Interviewer: The target is an ArnR1-like winged helix-turn-helix domain-containing protein from Nitrososphaera.

Target sequence: MREMIKNRSRQQIISSILEEAEGKGGAKKTAIMYGAYLSVSQLNGYLDLLKENGMLEYTTETRCYHTTEKGANFRKVYDEVAQVLRPKEGRFR

Starting nanobody, numbered sequentially: QVQLVESGGGLVQAGGSLRLSCAASGSSSSILAIGWYRQAPGKQRELVAAILGILFPLYADSVKGRFTLSRDNAKNTVYLQMNSLKPEDTAVYYCNVLNGTGYWGQGTQVTVSS

Predicted structure:
Amino acid sequence: MREMIKNRSRQQIISSILEEAEGKGGAKKTAIMYGAYLSVSQLNGYLDLLKENGMLEYTTETRCYHTTEKGANFRKVYDEVAQVLRPKEGRFR
Amino acid sequence: QVQLVESGGGLVQAGGSLRLSCAASGSSSSILAIGWYRQAPGKQRELVAAILGILFPLYADSVKGRFTLSRDNAKNTVYLQMNSLKPEDTAVYYCNVLNGTGYWGQGTQVTVSS
Repeated sequence: MREMIKNRSRQQIISSILEEAEGKGGAKKTAIMYGAYLSVSQLNGYLDLLKENGMLEYTTETRCYHTTEKGANFRKVYDEVAQVLRPKEGRFR
Repeated sequence: QVQLVESGGGLVQAGGSLRLSCAASGSSSSILAIGWYRQAPGKQRELVAAILGILFPLYADSVKGRFTLSRDNAKNTVYLQMNSLKPEDTAVYYCNVLNGTGYWGQGTQVTVSS
């Protein structure tokens, strides 16, 4: 549903990107864009952020993104913490 | 092996503010996930706020709207800004890596008088 996609939280979007790139052989940019339902502009911002923080790696030869062990661990830690803590305003952005 | 050092506690009147610091030594990129805990006398240590690198910080309901986490990457330090303090916020505050497997420091005492 397009309306639900528009209202996804920042955390949900980041989780989708990391999940797409966790697969064997990683994922090309277009596969991540398609799988995470993002525009190119939105995706570029997230890819830069995740690479800067060591959660994704990019392989120039294959043009693939790979979720790092750090990225996968962040997903796990977030899921555990989110069970007991809440965002400041009760909505994700 | 990472050691986290808390500082910034003190005595303050109700309604006041304090800023706590959590500084990492021996640093590693794995320190992106930091939680603040507190323990009042005779009570269990409780997680009150957490910052997971690039994600928005999360808070316990009891402190939401009054406490704010921030990070200074240049100093490898996480700050907990505590506003509108209440006597029930009186506790020793600790920071630690999330998952509960890290080393606990001495903590920093926060005392809020009425």

Designer: Every structure and effect on binding here comes from computation rather than experiment.

Interviewer: The first trial pairs Leu52Thr with Leu98Arg. Binder Leu52, in CDR2, touches target Phe74, Val77 and Tyr78; Leu98, in CDR3, touches target Val77 and Val81. Would binding get stronger?

Designer: No, it is predicted to weaken. No reliable pose emerges, but polar side chains probably suit this hydrophobic helix face poorly. The starting design remains the reference, our best so far.

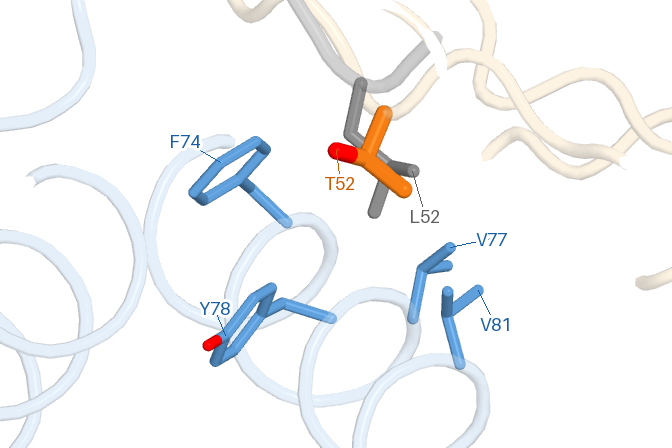
Leu52Thr near target Phe74, Val77 and Tyr78, with the old side chain gray, the new orange and target residues blue. Here and below, any dashes link polar atoms that lie close in one sampled model; the description keeps to bonds found in a majority of the models.

Interviewer: Does Leu52Ile alone, against that same patch, leave affinity intact?

Designer: Yes, predicted affinity holds, and the reference stays. Isoleucine keeps those contacts and adds target Val81, suggesting that a similar hydrophobic side chain serves equally well.

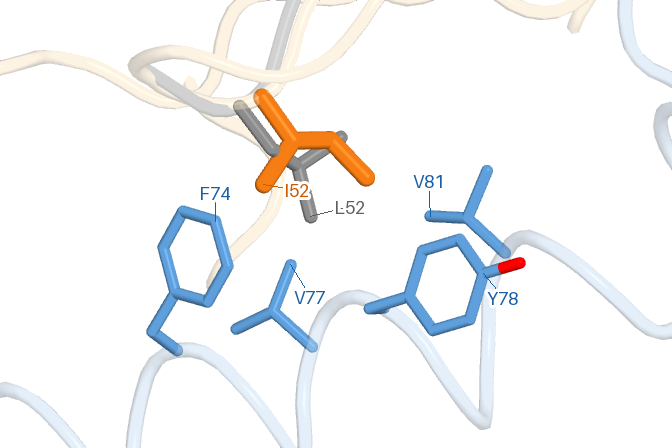
Leu52Ile near target Phe74, Val77, Tyr78 and Val81.

Interviewer: In CDR2, Phe56 grazes target Arg10 and Gln11, while Leu58 rests on target Tyr78, Leu85, Arg86 and Pro87. Phe56Leu with Leu58Met: good idea or bad?

Designer: Good: predicted affinity rises, making this the reference. Met58 also reaches target Val81 and Ala82, perhaps through its flexibility. The binder backbone gains hydrogen bonds from Leu56 to target Gln11 and from Pro57 to target Lys88. Either replacement could be responsible.

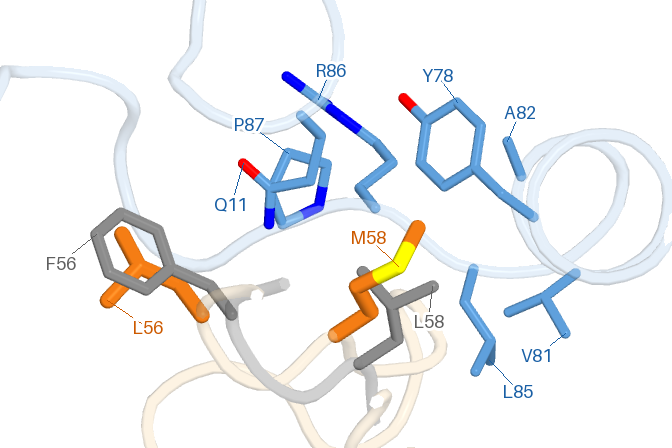
Phe56Leu and Leu58Met near target Gln11, Tyr78, Val81 and Ala82.

Interviewer: What would you expect from Ile54Leu with Pro57Ala? Binder Ile54 touches target Ile14, Leu49 and Met55, and its backbone bonds to Arg10; Pro57 has that bond to target Lys88.

Designer: Probably weaker binding. Leu54 only brushes target Asn53, and Ala57 target Gln11. Binder Leu55 shifts off target Gln11, Phe74 and Tyr78 onto Leu49, so the loop seems less well seated.

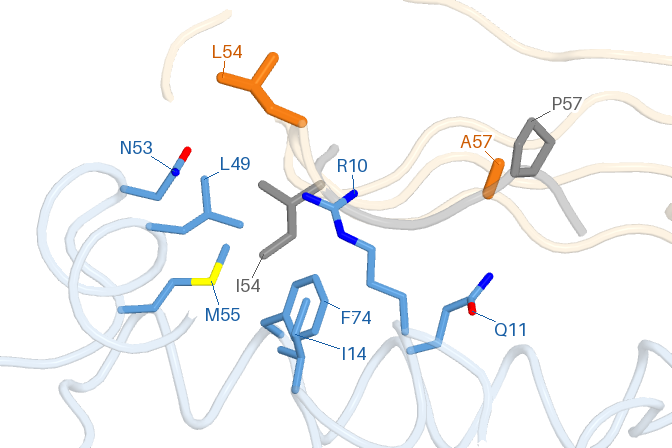
Ile54Leu and Pro57Ala near target Arg10, Gln11, Ile14 and Asn53.

Interviewer: Binder Met58 spans the target from Tyr78 to Pro87. Would Met58Val strengthen binding?

Designer: No, modelled binding weakens. There is no dependable pose, though valine may be too short to cover that surface.

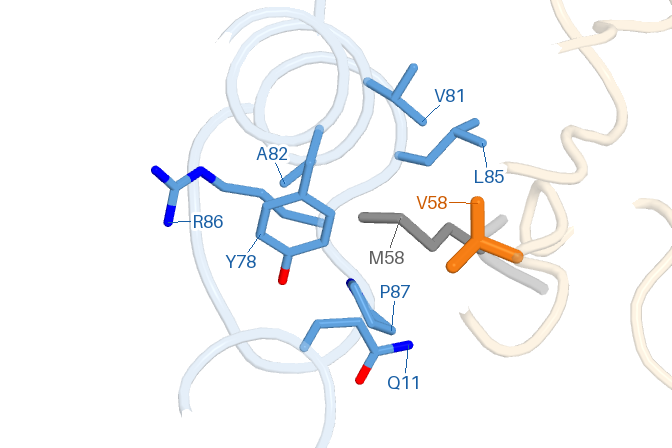
Met58Val near target Tyr78, Val81, Ala82 and Leu85.

Interviewer: Does Ser29Val with Pro57Ala preserve affinity? Ser29, in CDR1, has no steady contact, while Pro57 bonds to the backbone of target Lys88.

Designer: No, predicted affinity drops. The pose is uncertain, so contacts cannot explain why.

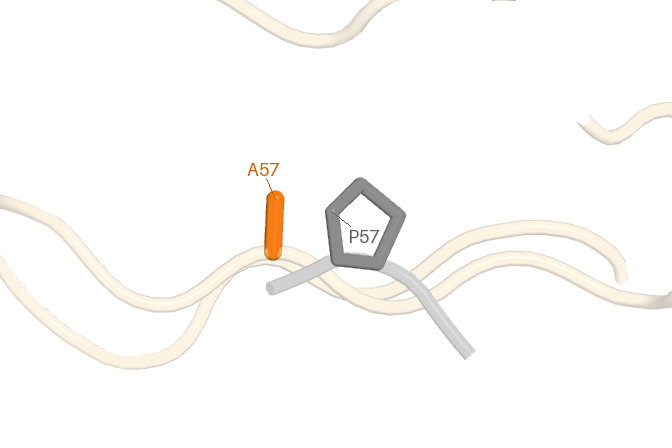
Pro57Ala, with no target residue close enough to draw.

Interviewer: Binder Ile54 lies against target Ile14, Leu49 and Met55; Asn99, in CDR3, skims target Asn73 and Val77. Is Ile54Leu with Asn99Gly a good idea or a bad one?

Designer: Neither: predicted binding holds steady, and the reference stays. Leu54 keeps the old contacts and adds target Asn53, while Gly99 skims the same pair. Leucine apparently can fill isoleucine's role here.

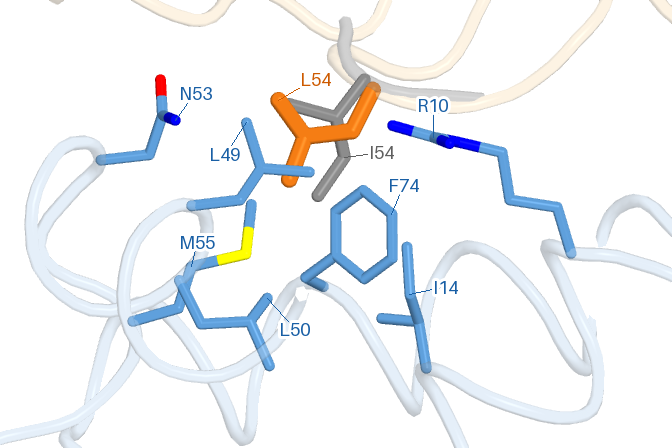
Ile54Leu near target Ile14, Leu49, Asn53 and Met55.

Interviewer: What should Tyr59Phe do? This CDR2 residue shares a backbone hydrogen bond with target Arg86.

Designer: Probably nothing to binding, so it is not kept. Phe59 retains the bond, which needs no side-chain hydroxyl, although binder Ile54 loses its bond to target Arg10.

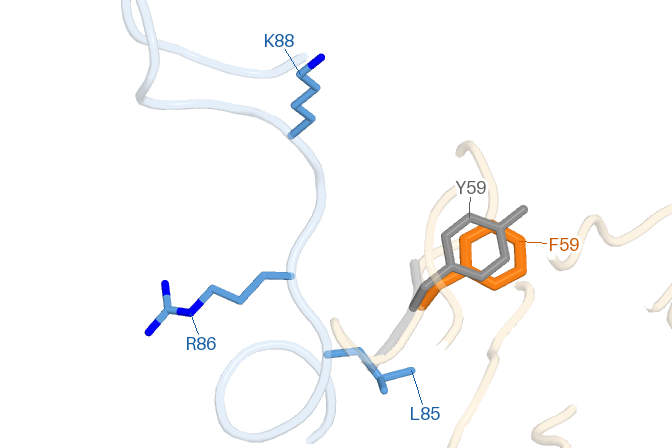
Tyr59Phe near target Leu85, Arg86 and Lys88.

Interviewer: Binder Leu55 touches target Gln11, Phe74 and Tyr78, and Pro57 still bonds to target Lys88. Would Leu55Phe with Pro57Arg bind more strongly?

Designer: No, it is predicted to bind more weakly. Extra bulk might disturb the loop, but without a trustworthy pose that is a guess.

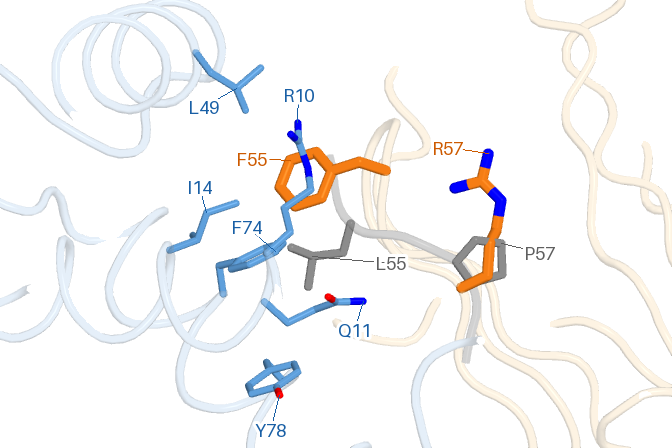
Leu55Phe and Pro57Arg laid onto the earlier pose, near target Gln11, Phe74 and Tyr78.

Interviewer: Does combining Ile54Leu, Leu55Gly and Pro57Ala leave affinity intact? Their present target partners include Ile14, Phe74 and Lys88, respectively.

Designer: No, predicted affinity actually increases, and this becomes the reference. Leu54 sits on target Asn53 and Met55, Gly55 has no steady contact, and Ala57 grazes target Gln11. Binder Leu47, Ala50 and Leu56 gain packing against target Val84, Val81 and Gln11, respectively. Meanwhile, Met58 leaves target Leu85 and Pro87, and Tyr59 loses its bond to target Arg86.

The same combination without Leu55Gly is predicted to weaken binding, so glycine makes the difference in this setting. It may let the loop adopt a shape that seats its neighbours better.

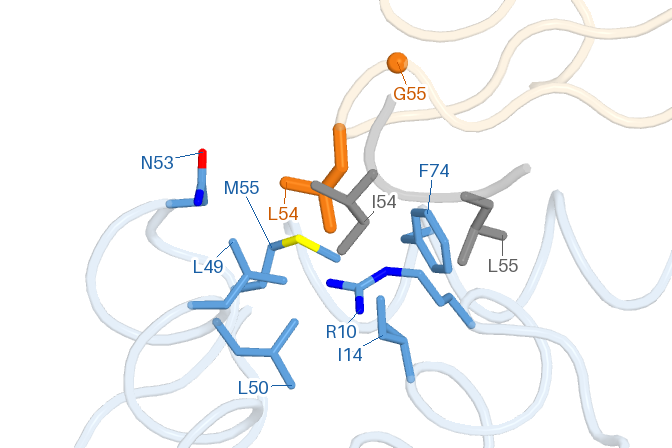
Ile54Leu and Leu55Gly near target Ile14, Asn53, Met55 and Phe74.

Interviewer: Binder Leu98 covers target Val77 and Val81. Leu98Arg alone: good or bad for binding?

Designer: Bad; predicted binding falls sharply. Arg98 keeps target Val77 and forms a salt bridge with Glu80, but loses Val81. Binder Asn99 also loses its hold on target Asn73 and Val77. The charge pair apparently cannot repay the lost packing.

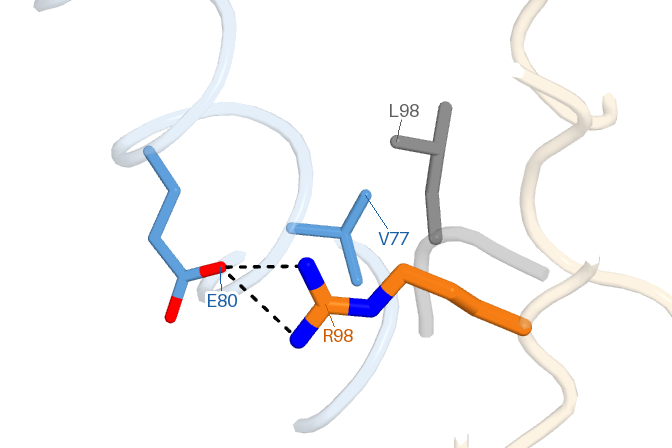
Leu98Arg near target Val77 and Glu80, with the old binder laid onto the new pose.

Interviewer: Ile31, in CDR1, has no steady target contact. What do you expect of Ile31Asp?

Designer: Stronger predicted binding, and it joins the reference. Asp31 forms a salt bridge with target Lys70, probably helping because it adds a charge pair without sacrificing packing. Binder Leu56 also gains target Arg10, while Asn99 loses a hydrogen bond to target Asn73.

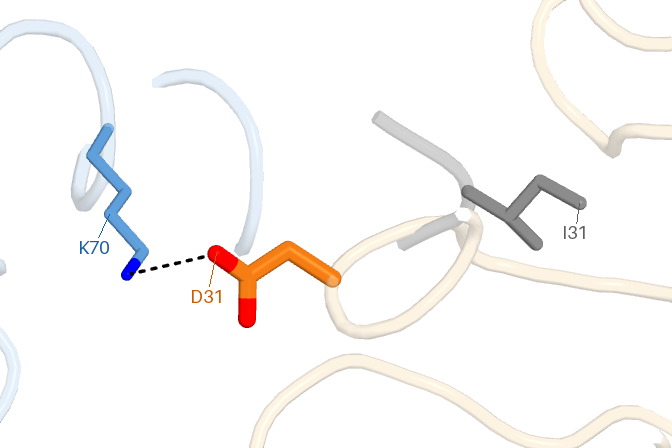
Ile31Asp near target Lys70, with the old binder laid onto the new pose.

Interviewer: Would Gly53Phe, Leu54Val and Asn99Glu together strengthen binding? Gly53 brushes target Phe74, Leu54 contacts target Asn53 and Met55, and Asn99 grazes target Val77.

Designer: No, computed binding is far weaker. Phe53 meets target Asn53, Met55 and Phe74, while Val54 keeps only target Asn53. Glu99 bonds to target Asn73 and touches Val77. These contacts do not explain so large a loss, though replacing glycine might strain the loop.

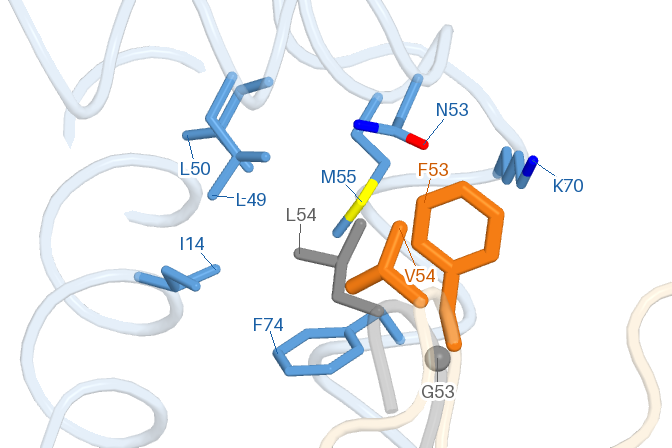
Gly53Phe and Leu54Val near target Asn53, Met55 and Phe74.

Interviewer: Does Leu98Tyr, over target Val77 and Val81, preserve affinity?

Designer: No, predicted affinity drops. Tyr98 lies against target Glu80 and Val81 but leaves Val77. Like arginine, it misses one valine, suggesting that covering both matters.

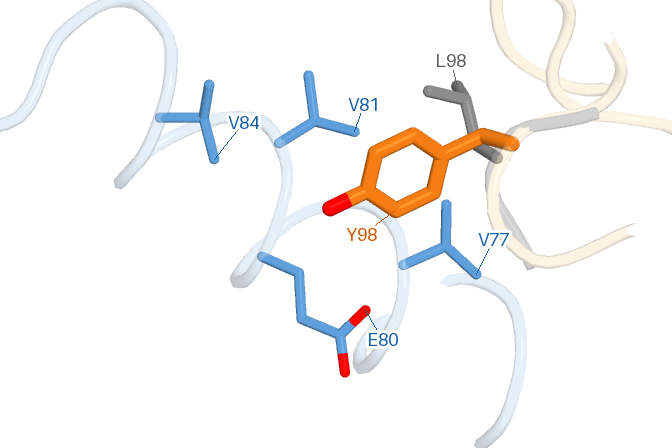
Leu98Tyr near target Val77, Glu80 and Val81.

Interviewer: In CDR2, Ala50 touches target Val81, and Leu52 touches target Phe74 and Tyr78. Ala50Met with Leu52Phe: good idea or bad?

Designer: Bad, with a large predicted loss. Met50 keeps its contact, and Phe52 adds target Val77 and Val81. Contacts alone do not account for it; the larger side chains may crowd the interface.

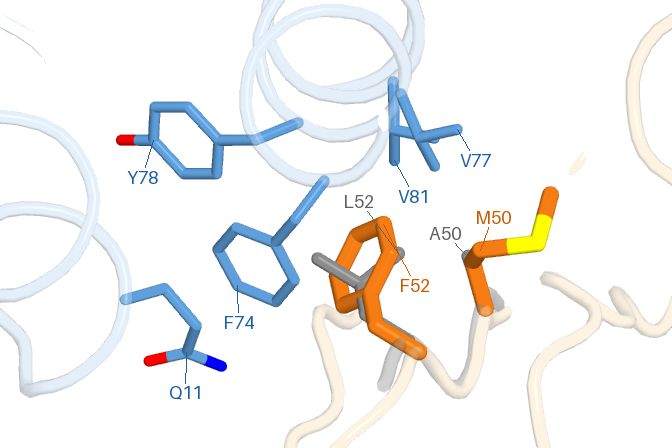
Ala50Met and Leu52Phe near target Phe74, Val77, Tyr78 and Val81.

Interviewer: Binder Leu56 rests against target Arg10, Gln11 and Phe74. What would Leu56Phe do, if anything?

Designer: Binding is expected to stay about the same, so leucine remains. Phe56 adds target Ile14, while binder Ala57 loses a backbone hydrogen bond it now makes to target Gln11. The two effects may cancel.

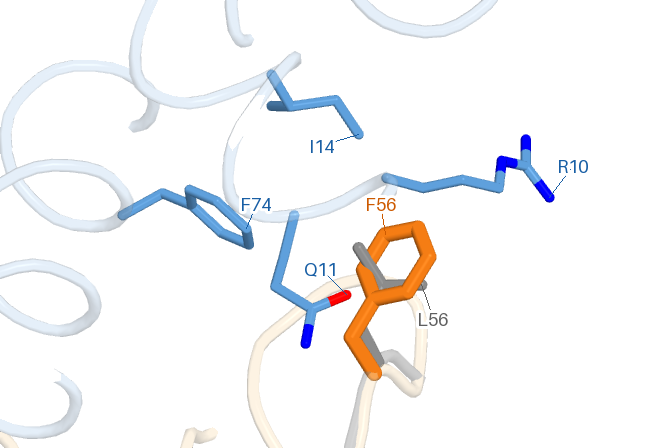
Leu56Phe near target Arg10, Gln11, Ile14 and Phe74.

Interviewer: Would Ala33Lys with Leu56Trp tighten binding? Ala33, in CDR1, just reaches target Val77, and Leu56 sits as before.

Designer: No, predicted binding weakens greatly. Lys33 bonds to target Asn73 and touches Val77; Trp56 trades target Phe74 for Ile14. Binder Ala57 and Met58 both lose target Gln11. Tryptophan may displace the loop, but lysine could share the blame.

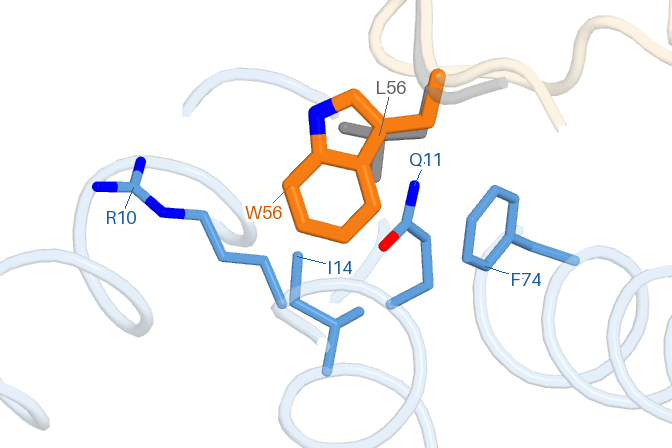
Leu56Trp near target Arg10, Gln11, Ile14 and Phe74.

Interviewer: Does affinity survive Leu54Ser with Leu56Ile? Leu54 contacts target Asn53 and Met55, and Leu56 contacts target Arg10, Gln11 and Phe74.

Designer: No, predicted affinity falls steeply, with no reliable pose. Serine may give up hydrophobic packing, and isoleucine's branching may fit poorly.

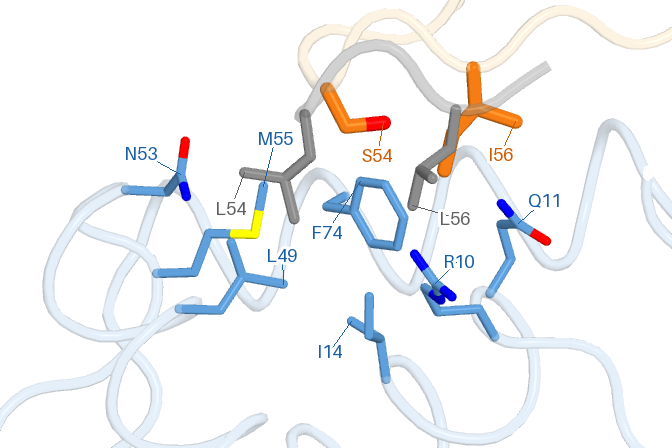
Leu54Ser and Leu56Ile near target Gln11, Asn53, Met55 and Phe74.

Interviewer: Take those same leucines, plus binder Asn99, which skims target Val77. Leu54Arg, Leu56Ile and Asn99Lys: good or bad?

Designer: Bad; modelled binding is far weaker. Arg54 makes a salt bridge with target Glu52 and a backbone hydrogen bond to target Asn53. Ile56 touches target Ile14, Met55 and Phe74, leaving Arg10 and Gln11, and Lys99 grazes target Glu80. The shifted packing may be costly, but no single replacement is isolated.

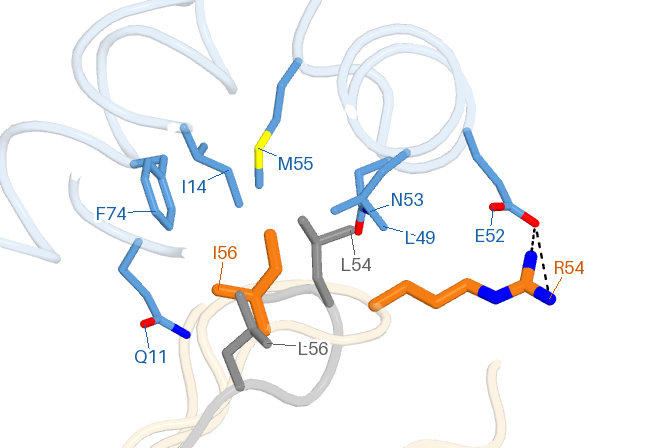
Leu54Arg and Leu56Ile near target Ile14, Glu52, Asn53 and Phe74.

Interviewer: Which design comes out best overall?

Designer: The reference carrying Ile31Asp, Ile54Leu, Leu55Gly, Phe56Leu, Pro57Ala and Leu58Met. It is predicted to bind far better than the start, with moderate confidence in its interface.

Final sequence: QVQLVESGGGLVQAGGSLRLSCAASGSSSSDLAIGWYRQAPGKQRELVAAILGLGLAMYADSVKGRFTLSRDNAKNTVYLQMNSLKPEDTAVYYCNVLNGTGYWGQGTQVTVSS

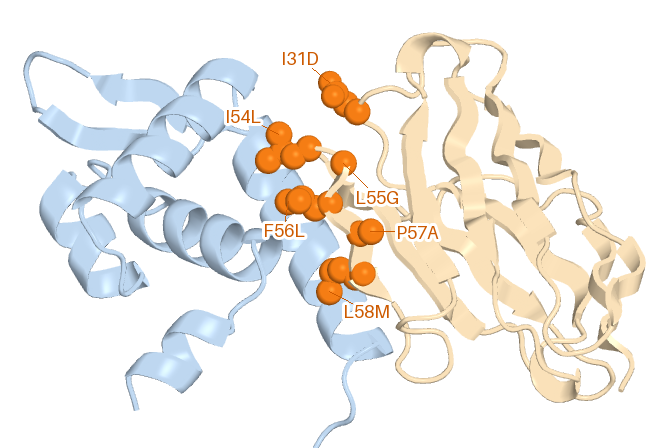
The final complex, with the target pale blue, the binder pale orange and side chains that differ from the start as orange spheres.

Interviewer: What does this target want from a binder?

Designer: The predictions favor moderately sized hydrophobic side chains along the target helix from Phe74 to Leu85. Binder Leu52 covers target Phe74 and Tyr78, Leu98 bridges target Val77 and Val81, and Met58 reaches target Tyr78, Val81 and Ala82, as well as Gln11. Small Ala50 fits against target Val81, and framework Leu47 against target Val84 and Leu85.

Beside that helix, they favor binder Leu54 on target Asn53 and Met55, and leucine or phenylalanine at binder position 56 on target Arg10, Gln11 and Phe74. Binder Gly55 helps when accompanied by Leu54 and Ala57, whose backbone bonds to target Gln11. Binder Asp31 supplies a negative charge for target Lys70.

They disfavor arginine or tyrosine at binder position 98, valine at 58, and the combinations that add bulk at 50, 52 or 53 or make 54 polar. Extra contacts alone promise little, and a salt bridge looks most useful where it costs no hydrophobic packing.